Q: What are the two sequences?

A: The target is a PKD domain-containing protein from Chitinophagaceae: MLAAIATISSCSKAIDCVLEGATTSISATKDASNVKQYTFKPGYLGSHSVSTVDWDFGDGQKTTTTGVASVVHTYATAGTKQVKATIKIKNKNKTCSAMPQKAVEVQ

The starting design is a 69-residue minibinder: NDEMESMSAEDLEEIVANLLELFKQNRGNPHVRRRIIRRIMRIVRVLERKLSPEEMARLRRKIYLVINA

In silico complex, binder last:
Amino acid sequence: MLAAIATISSCSKAIDCVLEGATTSISATKDASNVKQYTFKPGYLGSHSVSTVDWDFGDGQKTTTTGVASVVHTYATAGTKQVKATIKIKNKNKTCSAMPQKAVEVQ
Amino acid sequence: NDEMESMSAEDLEEIVANLLELFKQNRGNPHVRRRIIRRIMRIVRVLERKLSPEEMARLRRKIYLVINA
Repeated sequence: MLAAIATISSCSKAIDCVLEGATTSISATKDASNVKQYTFKPGYLGSHSVSTVDWDFGDGQKTTTTGVASVVHTYATAGTKQVKATIKIKNKNKTCSAMPQKAVEVQ
Repeated sequence: NDEMESMSAEDLEEIVANLLELFKQNRGNPHVRRRIIRRIMRIVRVLERKLSPEEMARLRRKIYLVINA
């Protein structure tokens, strides 16, 4: 499993966005009946709101969801899939992006 | 909020680790550090219901050492 954490490069950066990004995650749940089917949900423990999530399932398939909605994805093949979520976080006039990642071992 | 409660202990601990790393990187920013601590403590309260007493003791010690380093 890989975690991507934005490094603060200067004090003039939007510290709020880096903090918001550190509270994101990917939840992955394997289906009880189909070992190649997963439900993914964005995790966000910050104080604002998630607007959109761009999913890259690590198999060439991608999709976009709104808010913290779950998405169901069925893999065609077994193997390690590097799942990436680009989470857009909105606070009034500001937006932040975070890109958590998770390795999923598909059977 | 129900979202934290539905997350696995593993996912929550990963977020705490990320916040602790961000805390280390913000030595000169007490306002940011206080915000990080508040978020860690919210997560710790949920983790108390998911972790054994031994696991919680190890987590609290890890947090204490980083915050007071």

Q: Where does the binder sit?

A: The site spans the target's helical stretch from Val18 to Thr23, strand residues including Thr24 to Ser27 and Lys102, and loop residues Asp16 and Leu45 to Ser47. Three binder helices face it. All structures and outcomes here are computed, so a change in binding is a prediction rather than a measurement.

Q: What does R35K do in the binder's helix 3?

A: It is predicted to be harmless. Lysine keeps the positive charge and the salt bridge to target Asp16, though it loses arginine's packing against target Leu19. With no gain, the starting design remains the running best.

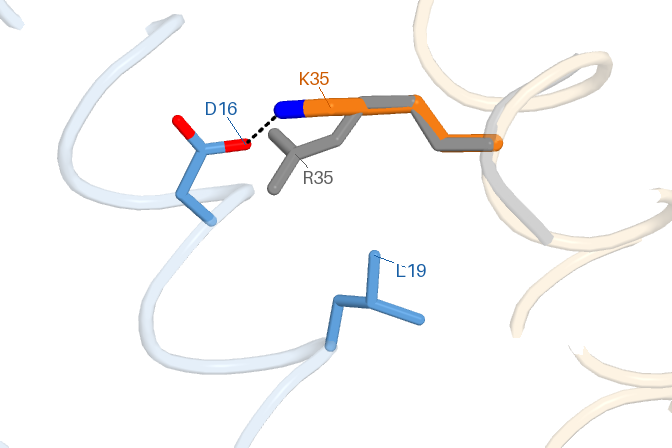
R35K beside target Asp16 and Leu19, with the old side chain gray, the new one orange and target residues blue. Here and below, any dashes link polar atoms that lie close in one sampled model; the text counts only contacts that most of the models share.

Q: And E3A, in helix 1?

A: Predicted binding is about unchanged. Binder Glu3 only grazes the target from Lys41 to Tyr44, and alanine only grazes Tyr44 and Leu45, so there seems little to lose. The swap is not kept.

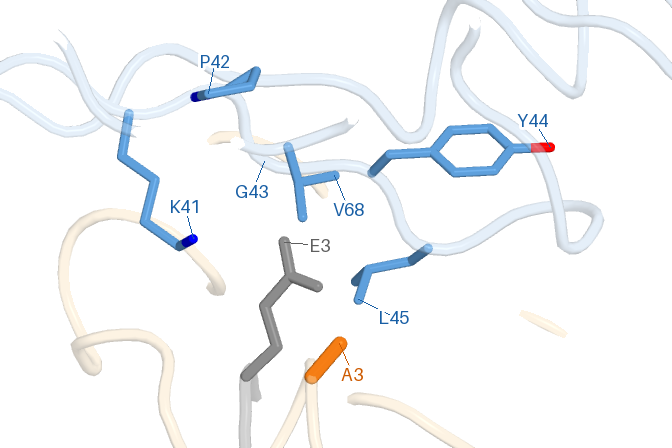
E3A with target Lys41 to Leu45 and Val68.

Q: How does I15Q fare in helix 2?

A: It is predicted to weaken binding. Binder Ile15 rests against target Thr23, Ser25 and Leu45, whereas the mutant cannot be placed reliably. A polar amide probably fits this patch less well than a branched hydrocarbon.

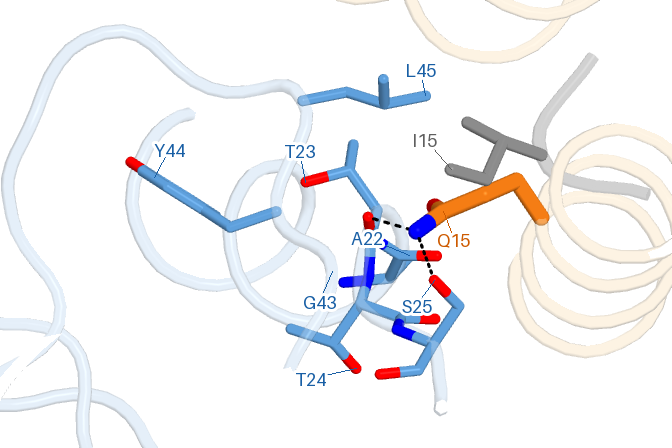
I15Q with target Ala22 to Ser25 and Gly43 to Leu45.

Q: What about E3G+L22M, in helices 1 and 2?

A: The modelled interaction gets weaker. Binder Glu3 has only glancing contacts, while binder Leu22 lies against target Val18 and Leu19. Glycine may loosen its helix, and flexible methionine may fit less snugly, but the mutant's placement is uncertain and the two effects cannot be separated.

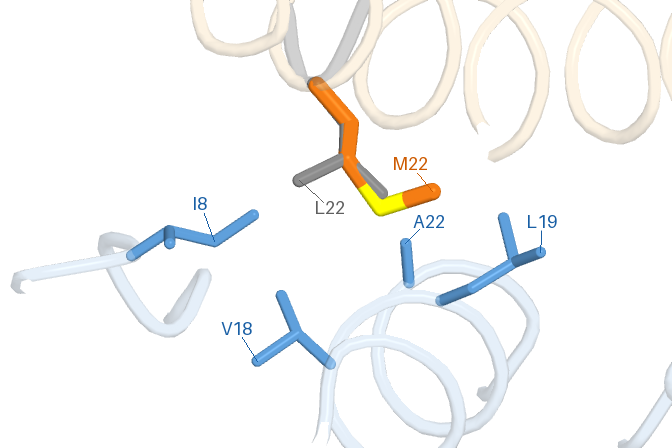
L22M laid onto the earlier design's pose, with target Val18, Leu19 and Ala22.

Q: What happens with V32Y, in helix 3?

A: It is predicted to strengthen binding greatly. Binder Val32 touches target Ile15; tyrosine instead packs against target Asp16 and Leu19 and hydrogen-bonds to Asp16. A ring with a hydroxyl plausibly suits a surface that is part greasy and part acidic. Binder Arg35 loses its packing on target Leu19, but this mutant becomes the running best.

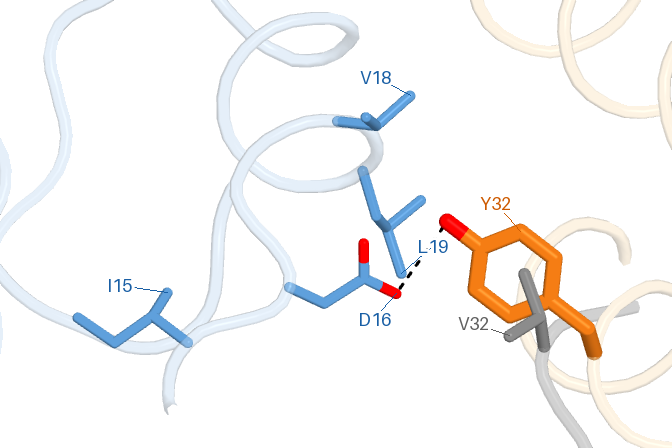
V32Y with target Ile15, Asp16, Val18 and Leu19.

Q: And M4A, in helix 1?

A: This swap is predicted to stabilize the complex, and it joins Tyr32 in the running best. Methionine and alanine both pack against target Leu45, so the contacts do not explain the gain. Alanine favors helices and may offer that contact with less side-chain motion to restrain.

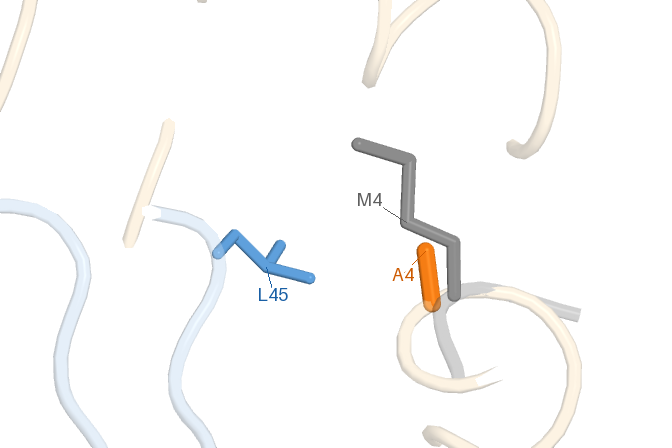
M4A beside target Leu45.

Q: What does E3T do?

A: It is predicted to be harmless, with no gain to carry forward. In the running best, binder Glu3 now forms a salt bridge with target Lys41 and packs against Leu45 and Val68. Threonine merely brushes target Tyr44 and Leu45, which suggests that those glutamate contacts are worth little.

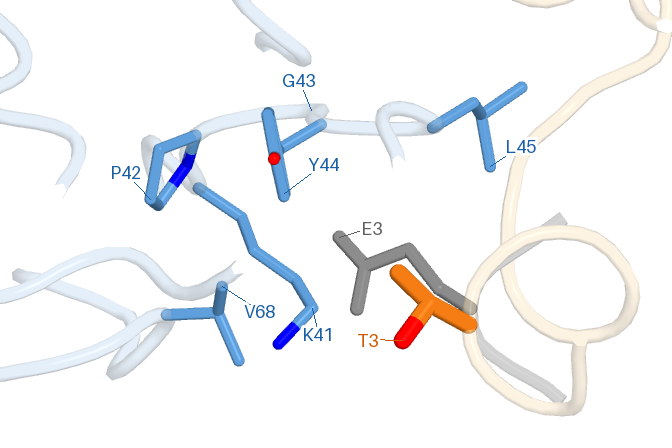
E3T with target Lys41 to Leu45 and Val68.

Q: How about L19D, in helix 2?

A: It is predicted to destabilize the complex severely. Binder Leu19 only skims target Leu19, Ala22 and Thr23, and the mutant has no dependable placement. So light a contact hardly explains the loss. Aspartate may put a charge where water cannot easily reach it, or disturb the binder's own fold.

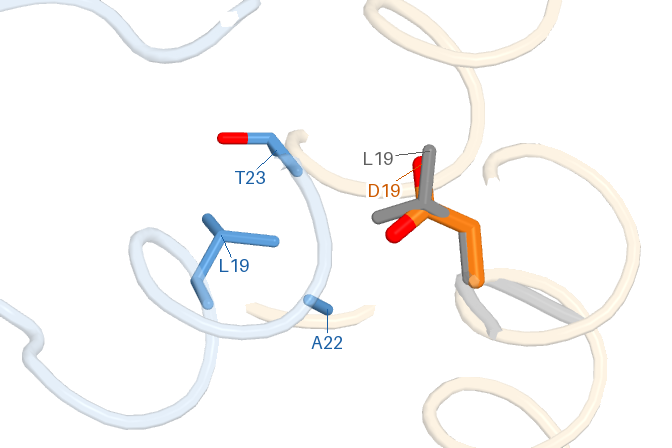
L19D laid onto the earlier design's pose, with target Leu19, Ala22 and Thr23.

Q: What about D11P, near the start of helix 2?

A: The modelled interaction gets stronger, giving a new running best. Binder Asp11 gives up its salt bridge to target Lys102, and proline packs against target Ser27. Meanwhile binder Glu10 takes over the salt bridge, binder Glu14 meets target Ser25, and binder Asn18 hydrogen-bonds to the backbone of target Ala22. Proline is often tolerated in a helix's first turn, and here it may settle the helix against the strand.

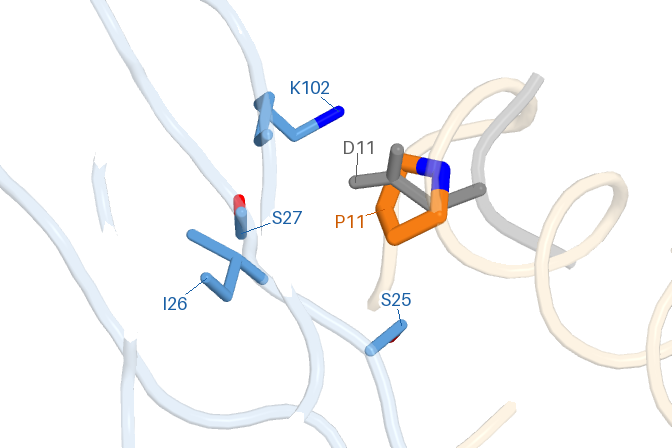
D11P with target Ser25, Ile26, Ser27 and Lys102.

Q: What does I15N+Y32W do?

A: The pair is predicted to be very harmful. Binder Asn15 hydrogen-bonds to the backbone of target Ala22 and Thr24 and still touches Thr23 and Leu45, but loses isoleucine's packing on Thr24 and Ser25. Binder Tyr32, by now only brushing target Val18 and Leu19, gives way to a tryptophan resting on target Ile15 and Val18.

Binder Leu12 gains contact with target Leu45, while binder Ala4, Pro11 and Glu14 lose their packing. The result fits the I15Q hint that this position dislikes amides, though tryptophan could also be responsible.

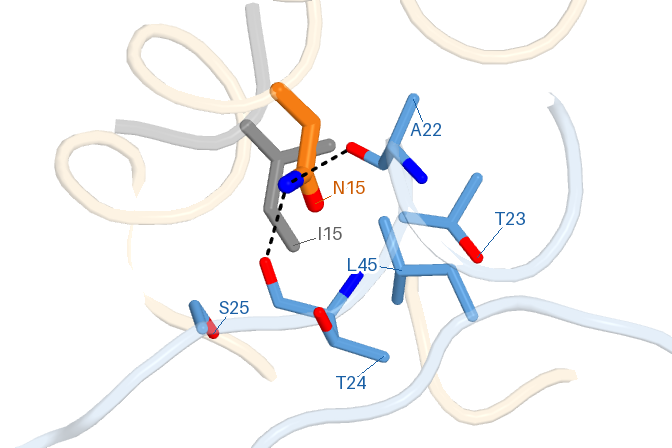
I15N with target Ala22 to Ser25 and Leu45.

Q: And Y32V on its own?

A: Restoring valine is predicted to weaken binding greatly. It touches target Ile15 again and binder Arg35 regains target Leu19, while binder Arg39 loses a hydrogen bond to target Ser47. Tyrosine's slight contacts in the running best do not account for so large a drop, but the swaps in both directions favor it over valine.

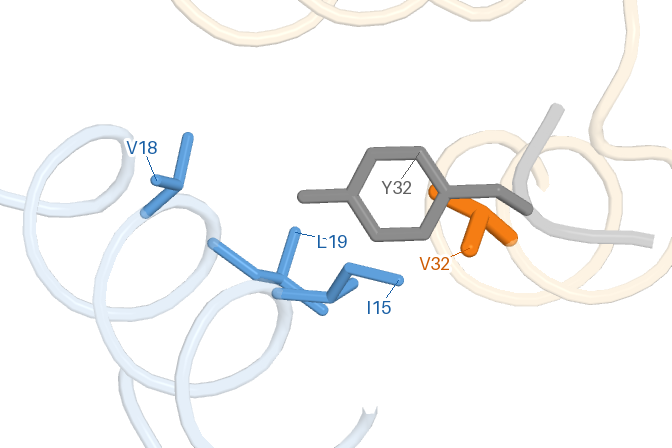
Y32V with target Ile15, Val18 and Leu19.

Q: How does E3I fare?

A: It is predicted to be harmful. Binder Glu3 here just grazes target Tyr44 and Leu45, and isoleucine packs against Leu45, but binder Arg39 loses its hydrogen bond to target Ser47. Since alanine and threonine are tolerated, the larger hydrophobic group may shift the binder slightly.

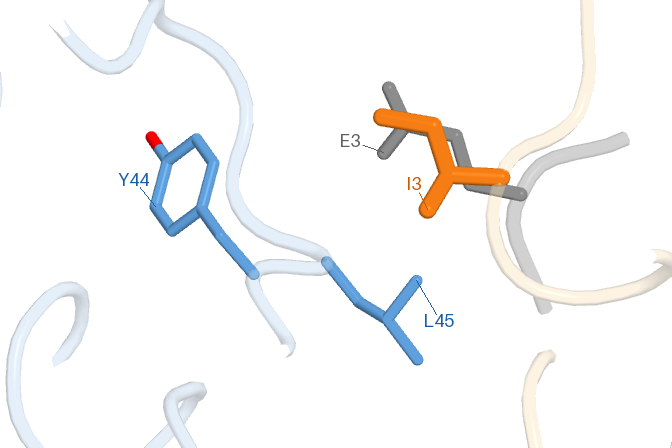
E3I with target Tyr44 and Leu45.

Q: What about Y32R+I43A, both in helix 3?

A: Together they are predicted to destabilize the complex. In place of tyrosine's light contacts, binder Arg32 forms a salt bridge with target Asp16 and packs against Val18. Binder Ala43 scarcely reaches target Leu45, which isoleucine packs against.

Binder Ala4 and Met7 also leave Leu45, and binder Glu14 leaves target Ser25. Binder Met7, Leu22 and Arg35 gain contacts with target Gly43, Ala22 and Leu19, respectively. Uncovering Leu45 is a plausible cost, but neither swap is tested alone.

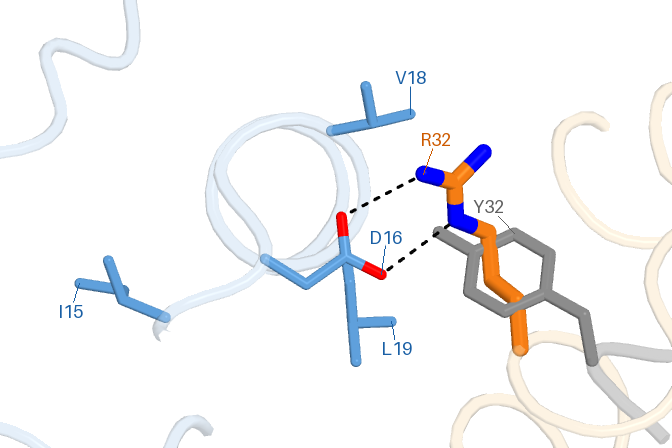
Y32R with target Ile15, Asp16, Val18 and Leu19.

Q: And N18V+L19F, in helix 2?

A: The modelled interaction gets much weaker. In the running best, both binder residues pack against target Ala22, and Asn18 hydrogen-bonds to the backbone of target Ala22 and Thr24. Valine's side chain cannot make those bonds, and phenylalanine may be too bulky. With no reliable placement for the mutant, either or both could be the cause.

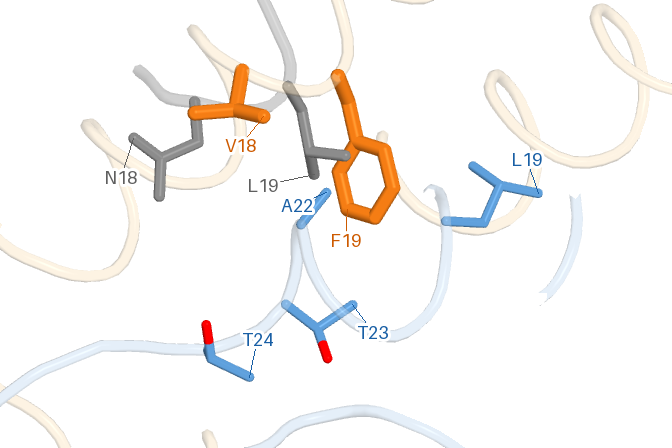
N18V+L19F with target Leu19, Ala22, Thr23 and Thr24.

Q: What does E10W do, early in helix 2?

A: It is predicted to weaken binding sharply. Binder Glu10 forms a salt bridge with target Lys102, and the mutant's position on the target is unclear. Tryptophan removes the charge and adds bulk, both of which probably suit this spot poorly.

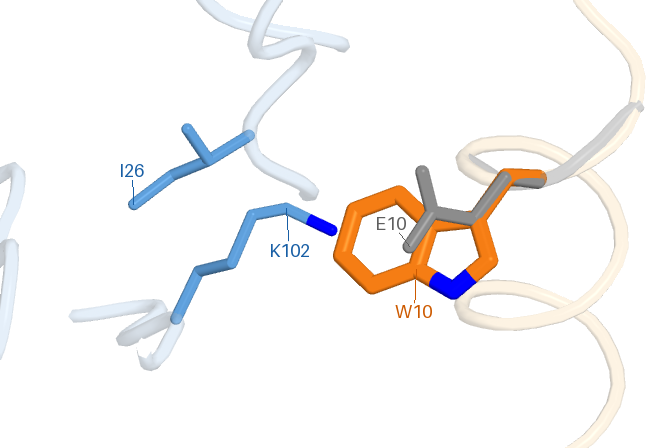
E10W laid onto the earlier design's pose, with target Ile26 and Lys102.

Q: How does E14D+R35N fare, in helices 2 and 3?

A: The pair is predicted to be helpful and is carried into the running best. Binder Asp14 keeps glutamate's salt bridge to target Lys102 but drops its packing on Ser25. Binder Arg35 by now only skims target Asp16 and Leu19, and asparagine skims just Leu19. Binder Leu19 also loses its packing on target Ala22, and binder Arg39 loses a hydrogen bond to the backbone of target Leu45. These contacts do not explain the gain, and neither swap can be credited alone.

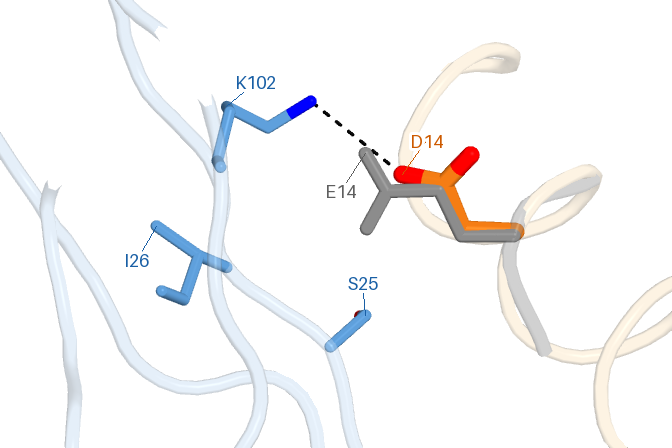
E14D with target Ser25, Ile26 and Lys102.

Q: Which design is best overall?

A: The one with M4A+D11P+E14D+V32Y+R35N. Its interface is confidently modelled, and it is predicted to bind far more strongly than the starting design.

Its sequence is: NDEAESMSAEPLEDIVANLLELFKQNRGNPHYRRNIIRRIMRIVRVLERKLSPEEMARLRRKIYLVINA

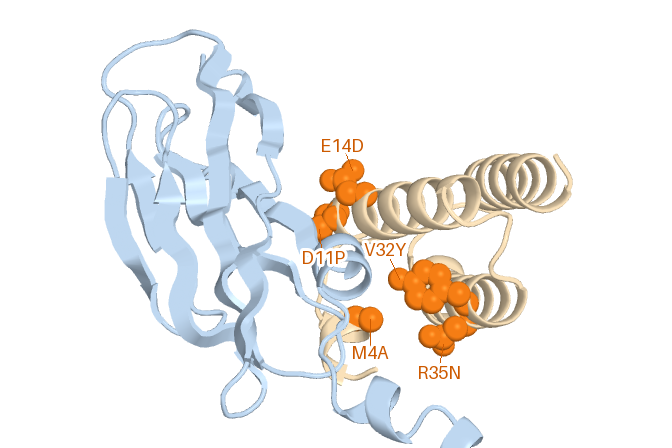
The final complex, with the target pale blue, the binder pale orange and side chains that differ from the start as orange spheres.

Q: What does this target want from a binder?

A: The predictions favor tyrosine at binder position 32, which in the final model packs against and hydrogen-bonds to target Asp16. They favor hydrophobic cover for target Leu45, supplied by binder Ala4, Met7, Ile15 and Ile43, with a small side chain at position 4. Binder Leu22 covers target Val18 and Leu19, while binder Arg39 packs against that leucine and hydrogen-bonds to target Ser47.

Along binder helix 2, they favor proline at 11 against target Ser27, acidic residues at 10 and 14 facing target Lys102, and keeping Asn18, which bonds to the target backbone, with leucine beside it at 19. Binder positions 3 and 35 allow some variation.

The predictions disfavor valine at binder position 32, an amide at 15, aspartate at 19, tryptophan at 10 and isoleucine at 3. They also caution against trusting an added contact alone, since several mutants gain a hydrogen bond, salt bridge or packing contact and are still predicted to bind more weakly.